The target is flavin reductase from Actinomycetes, and the binder is an 82-residue minibinder.

Target: MTMAELDLRRVYGAYPTGVAAVAGLIGGRPVGLAASSFVPVSLDPPLVSVCMAHTSTTWPLLRDLPHIGISVLGAHQEETGRRLGARGGDRFAGVPWRSTANGCVLIEDAAAWYDCTVEQQFRSGDHDIVVLRVHDLDAAYGTPPLVFHASRFHQLR
Starting binder: MYVENDEQYEAYKAASPEKQKKYEEANDKAYKAAMKEFKAILKANGGDPEKGLSNLNAEEFELFEKILFRYYAQAWEEFEAQ

All structures and outcomes here are computed: each effect is read from a structure prediction model's view of the interface, and no experiment has confirmed any of it.

## Round 1: F61M

Set against the reference, here the starting design, the F61M variant is predicted to be the inferior binder. Phe61 sits on helix 3 of the binder, where it packs on the target's Ile26, Arg29 and Val31. Met61 keeps only Ile26. The whole pose also shifts: the binder's Met1 leaves Thr55 for His54, Arg123 and Asp128, and its Tyr9 comes off Arg87. A likely reason is that methionine, which has no aromatic ring, can't cover the same patch. The reference stays as it was.

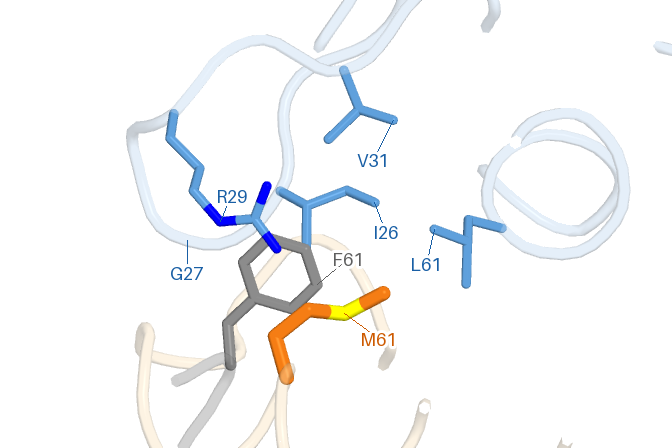
Close-up of F61M, with the old side chain in gray, the new one in orange and the target's Ile26, Gly27, Arg29, Val31 and Leu61 in blue. Throughout, dashed lines are the polar contacts of just the one model drawn; some don't hold up in repeat predictions, and the text doesn't count them.

## Round 2: Y31D + L56E

For Y31D + L56E, the predicted strength of binding shrinks by a large margin. In the reference, the side chain of Tyr31 (binder helix 2) hydrogen-bonds to the backbone of the target's Pro60 and packs on that proline. Leu56, in a binder loop, pairs backbone to backbone with the target's Gly27. With both mutations in, the model can't place the binder with any confidence, so there are no new contacts to read. Aspartate is small and charged, so it probably makes a poor partner for a proline, but this round can't split the blame between the two. The reference is unchanged.

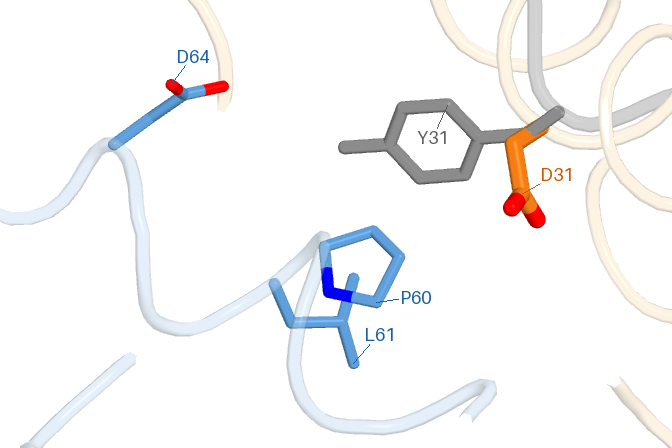
Close-up of Y31D, with the variant laid onto the earlier design's pose and the target's Pro60, Leu61 and Asp64 drawn.

## Round 3: S54Y

Swapping in S54Y is predicted to leave a much weaker binder of the target. Ser54 is a small loop residue of the binder that packs on the target's Pro66. With tyrosine there, the predicted placement is no longer reliable, so what the new side chain touches is unknown. The plain suspicion is size: tyrosine is far bulkier than serine, and the space beside Pro66 may not take it. Ser54 stays in the reference.

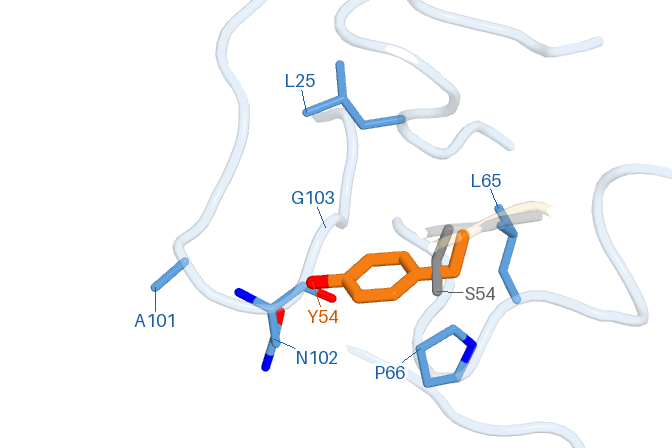
Close-up of S54Y, with the target's Leu25, Leu65, Pro66, Ala101, Asn102 and Gly103 drawn.

## Round 4: F61Y

The complex with the F61Y variant is predicted to bind far less tightly than the reference. This is the helix 3 position from round 1 again, where Phe61 packs on the target's Ile26, Arg29 and Val31. Tyrosine keeps the aromatic ring and adds one hydroxyl, yet the model loses its confident placement. My inference is that a polar group is unwelcome against a patch that includes Ile26 and Val31. The reference keeps Phe61.

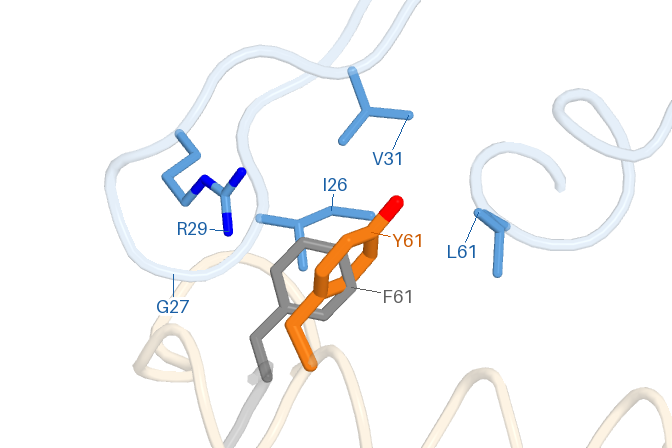
Close-up of F61Y, with the target's Ile26, Gly27, Arg29, Val31 and Leu61 drawn.

## Round 5: L56E

Set against the reference, L56E on its own is predicted to be far inferior. Leu56 meets the target through its backbone, which pairs with the backbone of Gly27. Any residue but proline could in principle offer the same backbone, so the contacts don't explain why glutamate does this much harm. What the round does show is that L56E alone is enough for a large predicted loss, with Tyr31 untouched. The reference carries on with Leu56.

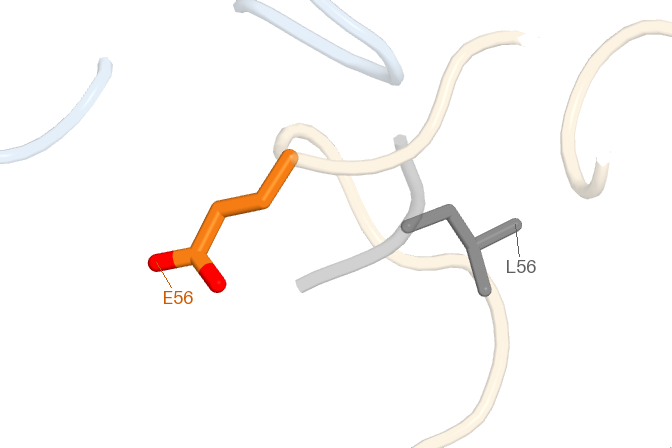
Close-up of L56E, with the variant laid onto the earlier design's pose and no target residue close enough to be drawn.

## Round 6: Q20R + Y31F

For Q20R + Y31F, the predicted strength of binding grows. Both residues are on binder helix 2. Position 20 has no steady contact with the target before or after. Phe31 gives up the hydrogen bond to the backbone of Pro60 but still packs on that proline, and now on the target's Leu61 too. Losing a polar group may suit a spot made of proline and leucine, though the two mutations were not tried apart, so the credit stays shared. Both go into the reference.

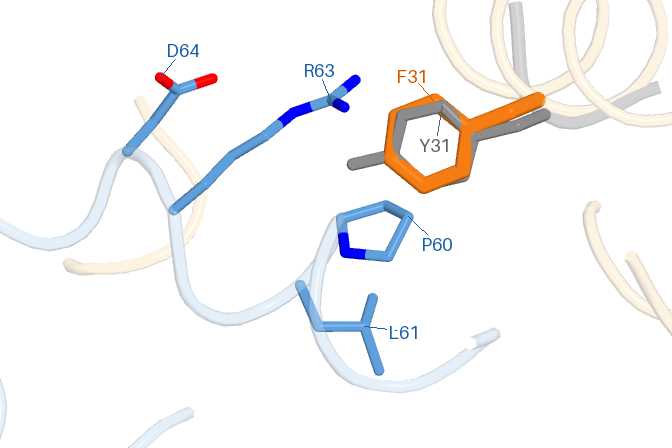
Close-up of Y31F, with the target's Pro60, Leu61, Arg63 and Asp64 drawn.

## Round 7: M1V + F61I

Swapping in M1V + F61I is predicted to leave a much weaker binder. The reference's Met1, at the start of the chain, packs on the target's Thr55 and pairs backbone to backbone with His54 and Thr55. Phe61 still covers Ile26, Arg29 and Val31. The variant has no trustworthy placement, so neither new contact can be read. Isoleucine is nonpolar but smaller than phenylalanine and has no ring, which may leave that patch underfilled; the share due to M1V is unknown. Neither mutation is kept.

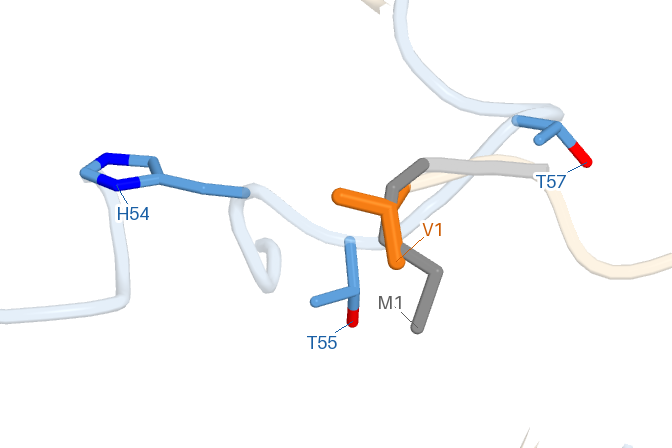
Close-up of M1V, with the variant laid onto the earlier design's pose and the target's His54, Thr55 and Thr57 drawn.

## Round 8: Y2M

The complex with the Y2M variant is predicted to bind more tightly than the reference. Tyr2, in the binder's N-terminal loop, packs on the target's Thr57. Met2 packs on Thr57 and on Ser56 beside it. Nearby, the binder's Lys13 now packs on the target's Arg9, and its Glu24 on His54. Methionine's flexible, unbranched chain may simply settle better on this surface. Y2M joins the reference.

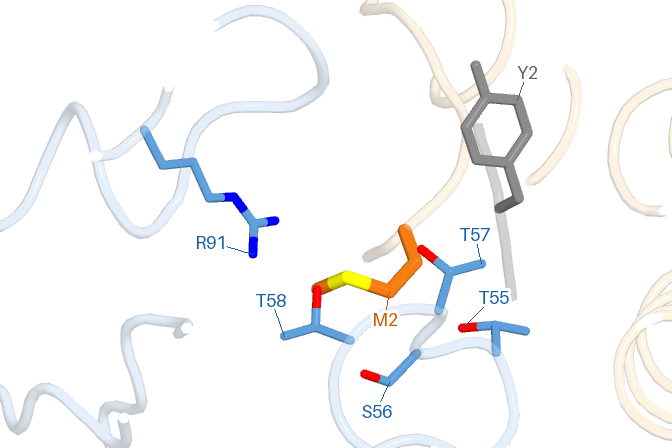
Close-up of Y2M, with the old binder laid onto the new pose and the target's Thr55, Ser56, Thr57, Thr58 and Arg91 drawn.

## Round 9: E62D

Set against the reference, E62D is predicted to be indistinguishable from it. Glu62, on binder helix 3, has no steady contact with the target. Asp62 forms a salt bridge with the target's Arg29, which sounds like a clear gain. But Arg29 already has an acidic partner in the binder's Glu65, so a second one may add little. The reference keeps Glu62 for now.

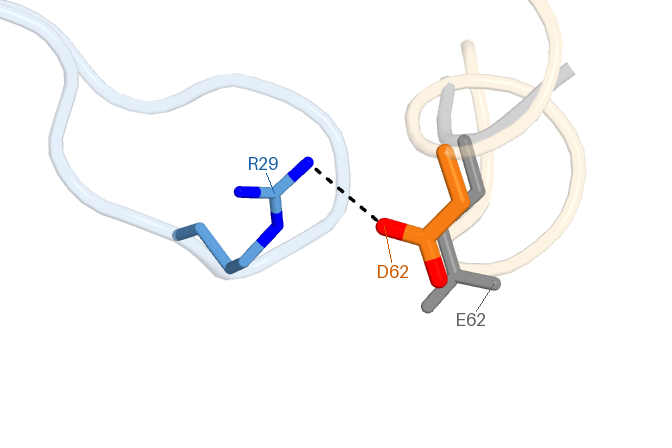
Close-up of E62D, with the target's Arg29 drawn.

## Round 10: M2I + A15F + F61M

For M2I + A15F + F61M, the predicted strength of binding shrinks sharply. The pose shifts, and Ile2 ends up somewhere new: it packs on the target's Val19, Ala34, Ser36, Phe148 and Phe153, and its backbone hydrogen-bonds to Ser36. The binder's Glu4 picks up hydrogen bonds to Ser56 and Thr57. Against that, Met61 again holds only Ile26, Asp6 loses its salt bridge with the target's Arg87, and Lys13 comes off Arg9. Position 15 touches nothing steadily either way. F61M also lost ground alone in round 1, so it probably contributes, but the shares can't be separated. The reference stands.

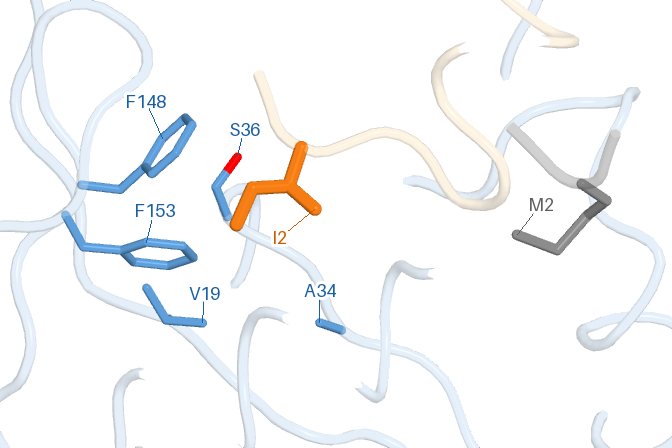
Close-up of M2I, with the old binder laid onto the new pose and the target's Val19, Ala34, Ser36, Phe148 and Phe153 drawn.

## Round 11: Y12E + F61T

Swapping in Y12E + F61T is predicted to leave a much weaker binder of the target. Tyr12, on binder helix 1, packs on the target's Thr55. Glu12 still does, and adds a hydrogen bond to Thr55 and a salt bridge with Arg87, while the binder's Asp6 loses its own salt bridge with that arginine. On helix 3, Thr61 reaches only Arg29, leaving Ile26 and Val31. Threonine is small and polar, so it is likely a poor stand-in for phenylalanine, though Y12E may share the blame. Neither is carried forward.

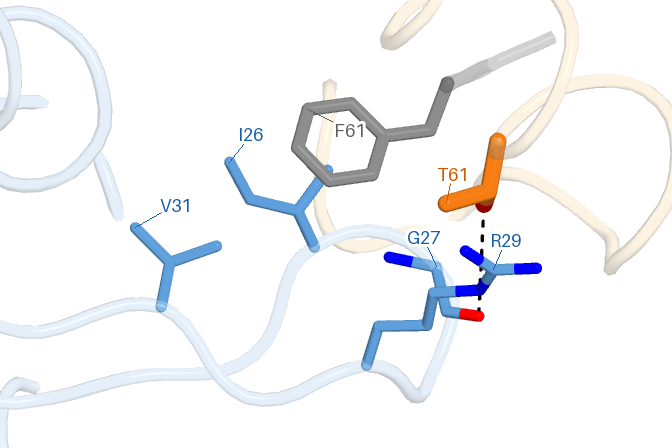
Close-up of F61T, with the target's Ile26, Gly27, Arg29 and Val31 drawn.

## Round 12: E24L + S54A + E62D

The complex with the E24L + S54A + E62D variant is predicted to bind more tightly than the reference. On helix 2, Glu24 packs on the target's His54 and Thr55 but sits near Asp126, another negative charge. Leu24 keeps both contacts without that clash of charges. In the loop, Ala54 packs on Pro66 just as Ser54 did. Asp62 forms the salt bridge with Arg29 seen in round 9, where E62D alone made no real difference. That points to E24L, S54A or the combination, and removing the like charge is a plausible part of it. All three enter the reference.

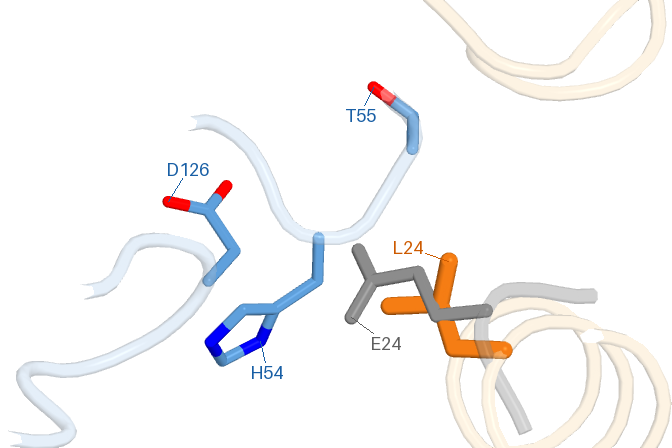
Close-up of E24L, with the target's His54, Thr55 and Asp126 drawn.

## Round 13: Y9F

Set against the reference, Y9F is predicted to be indistinguishable. Tyr9, on binder helix 1, packs on the target's Arg87 and hydrogen-bonds to Arg9. Phe9 loses the hydrogen bond and keeps the packing. The bond to Arg9 therefore seems to be worth little here. Tyr9 stays.

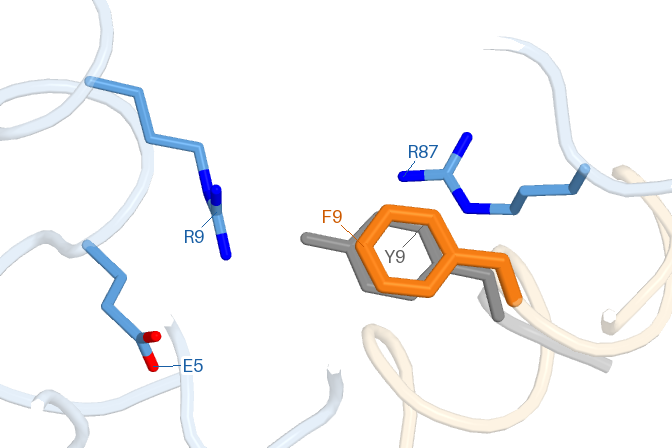
Close-up of Y9F, with the target's Glu5, Arg9 and Arg87 drawn.

## Round 14: V3H + K36A

For V3H + K36A, the predicted strength of binding persists. Val3, in the N-terminal loop, makes only marginal contact with the target's Thr57 and Arg87, whereas His3 hydrogen-bonds to Arg9. Position 36 has no steady contact in either version. The pose shifts: Met2 moves onto Phe148 and Phe153, and Tyr9 leaves Arg87. Gains and losses may roughly cancel. The reference is unchanged.

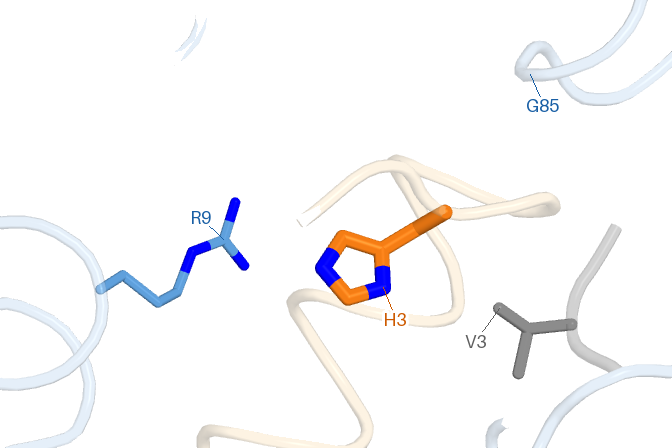
Close-up of V3H from V3H + K36A, with the old binder laid onto the new pose and the target's Arg9 and Gly85 drawn.

## Round 15: V3H + K21E

Swapping in V3H + K21E is predicted to leave an equally good binder of the target. This time His3 packs on Arg9 rather than hydrogen-bonding to it, and Glu21, on helix 2, only grazes the target's Arg123. The pose shifts again, with Met2 now on Ala34 and Ala35, while Tyr9 loses Arg87 and Leu53 loses Ile26. As before, new contacts seem to be paid for with old ones. Neither mutation is kept.

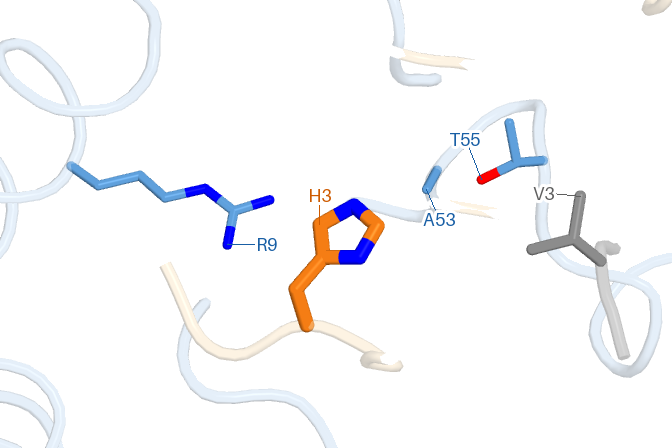
Close-up of V3H from V3H + K21E, with the old binder laid onto the new pose and the target's Arg9, Ala53 and Thr55 drawn.

## Round 16: E65R + Y72F

The complex with the E65R + Y72F variant is predicted to bind less tightly than the reference. Both positions are on helix 3. Glu65 forms a salt bridge with the target's Arg29; Arg65 puts a second positive charge beside it. Tyr72 packs on Thr57, and Phe72 has no steady contact. The binder's Leu53 also comes off Ile26 as the pose shifts. Like charges repel, so E65R is an easy suspect, but Y72F was not tried alone. The reference holds.

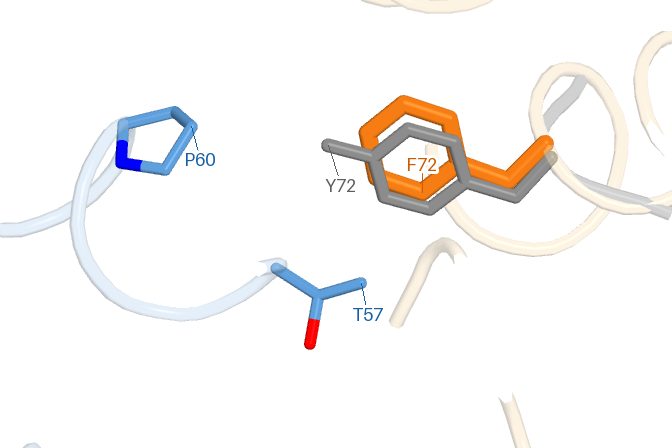
Close-up of Y72F, with the target's Thr57 and Pro60 drawn.

## The best design

The overall best is the round 12 design, which carries Y2M, Q20R, E24L, Y31F, S54A and E62D. It is predicted to bind far better than the starting design, with a confidently modelled interface.

Best binder: MMVENDEQYEAYKAASPEKRKKYLEANDKAFKAAMKEFKAILKANGGDPEKGLANLNAEEFDLFEKILFRYYAQAWEEFEAQ

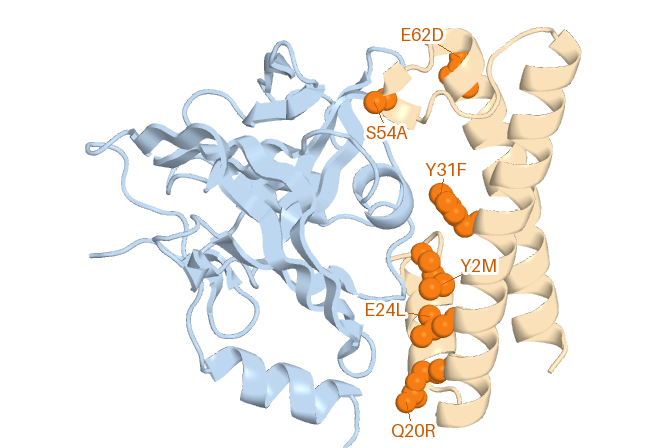
The whole complex, with the target in pale blue, the binder in pale orange and the side chains that differ from the start as orange spheres.

## What this target wants from a binder

The predictions favor phenylalanine at position 61 above all, packed on the target's Ile26, Arg29 and Val31. Methionine and tyrosine each lose ground there alone, and isoleucine and threonine appear only in combinations that do badly. So look for a large aromatic side chain without a hydroxyl.

Next to it, Arg29 wants acid. Glu65 supplies it, and Asp62 can add a second salt bridge, though that brings no clear gain alone. Avoid positive charge here; E65R does poorly, with the caveat that Y72F came with it.

Around Pro60, Leu61 and Pro66, the predictions lean toward nonpolar side chains of the right size: phenylalanine at 31, and something small at 54, where alanine is tolerated and tyrosine is not. Keep leucine at 56, beside Gly27, since glutamate there is costly even alone.

Near His54 to Thr57, methionine at 2 is favored over tyrosine, and leucine at 24 looks safer than glutamate with Asp126 close by. The benefit at 24 and 31 was only seen alongside other mutations, so hold those two more loosely. Positions 3 and 9 look forgiving: V3H, in two pairings, and Y9F change contacts without changing the predicted binding much. A new hydrogen bond or salt bridge is not a gain in itself if the pose gives up other contacts to make it.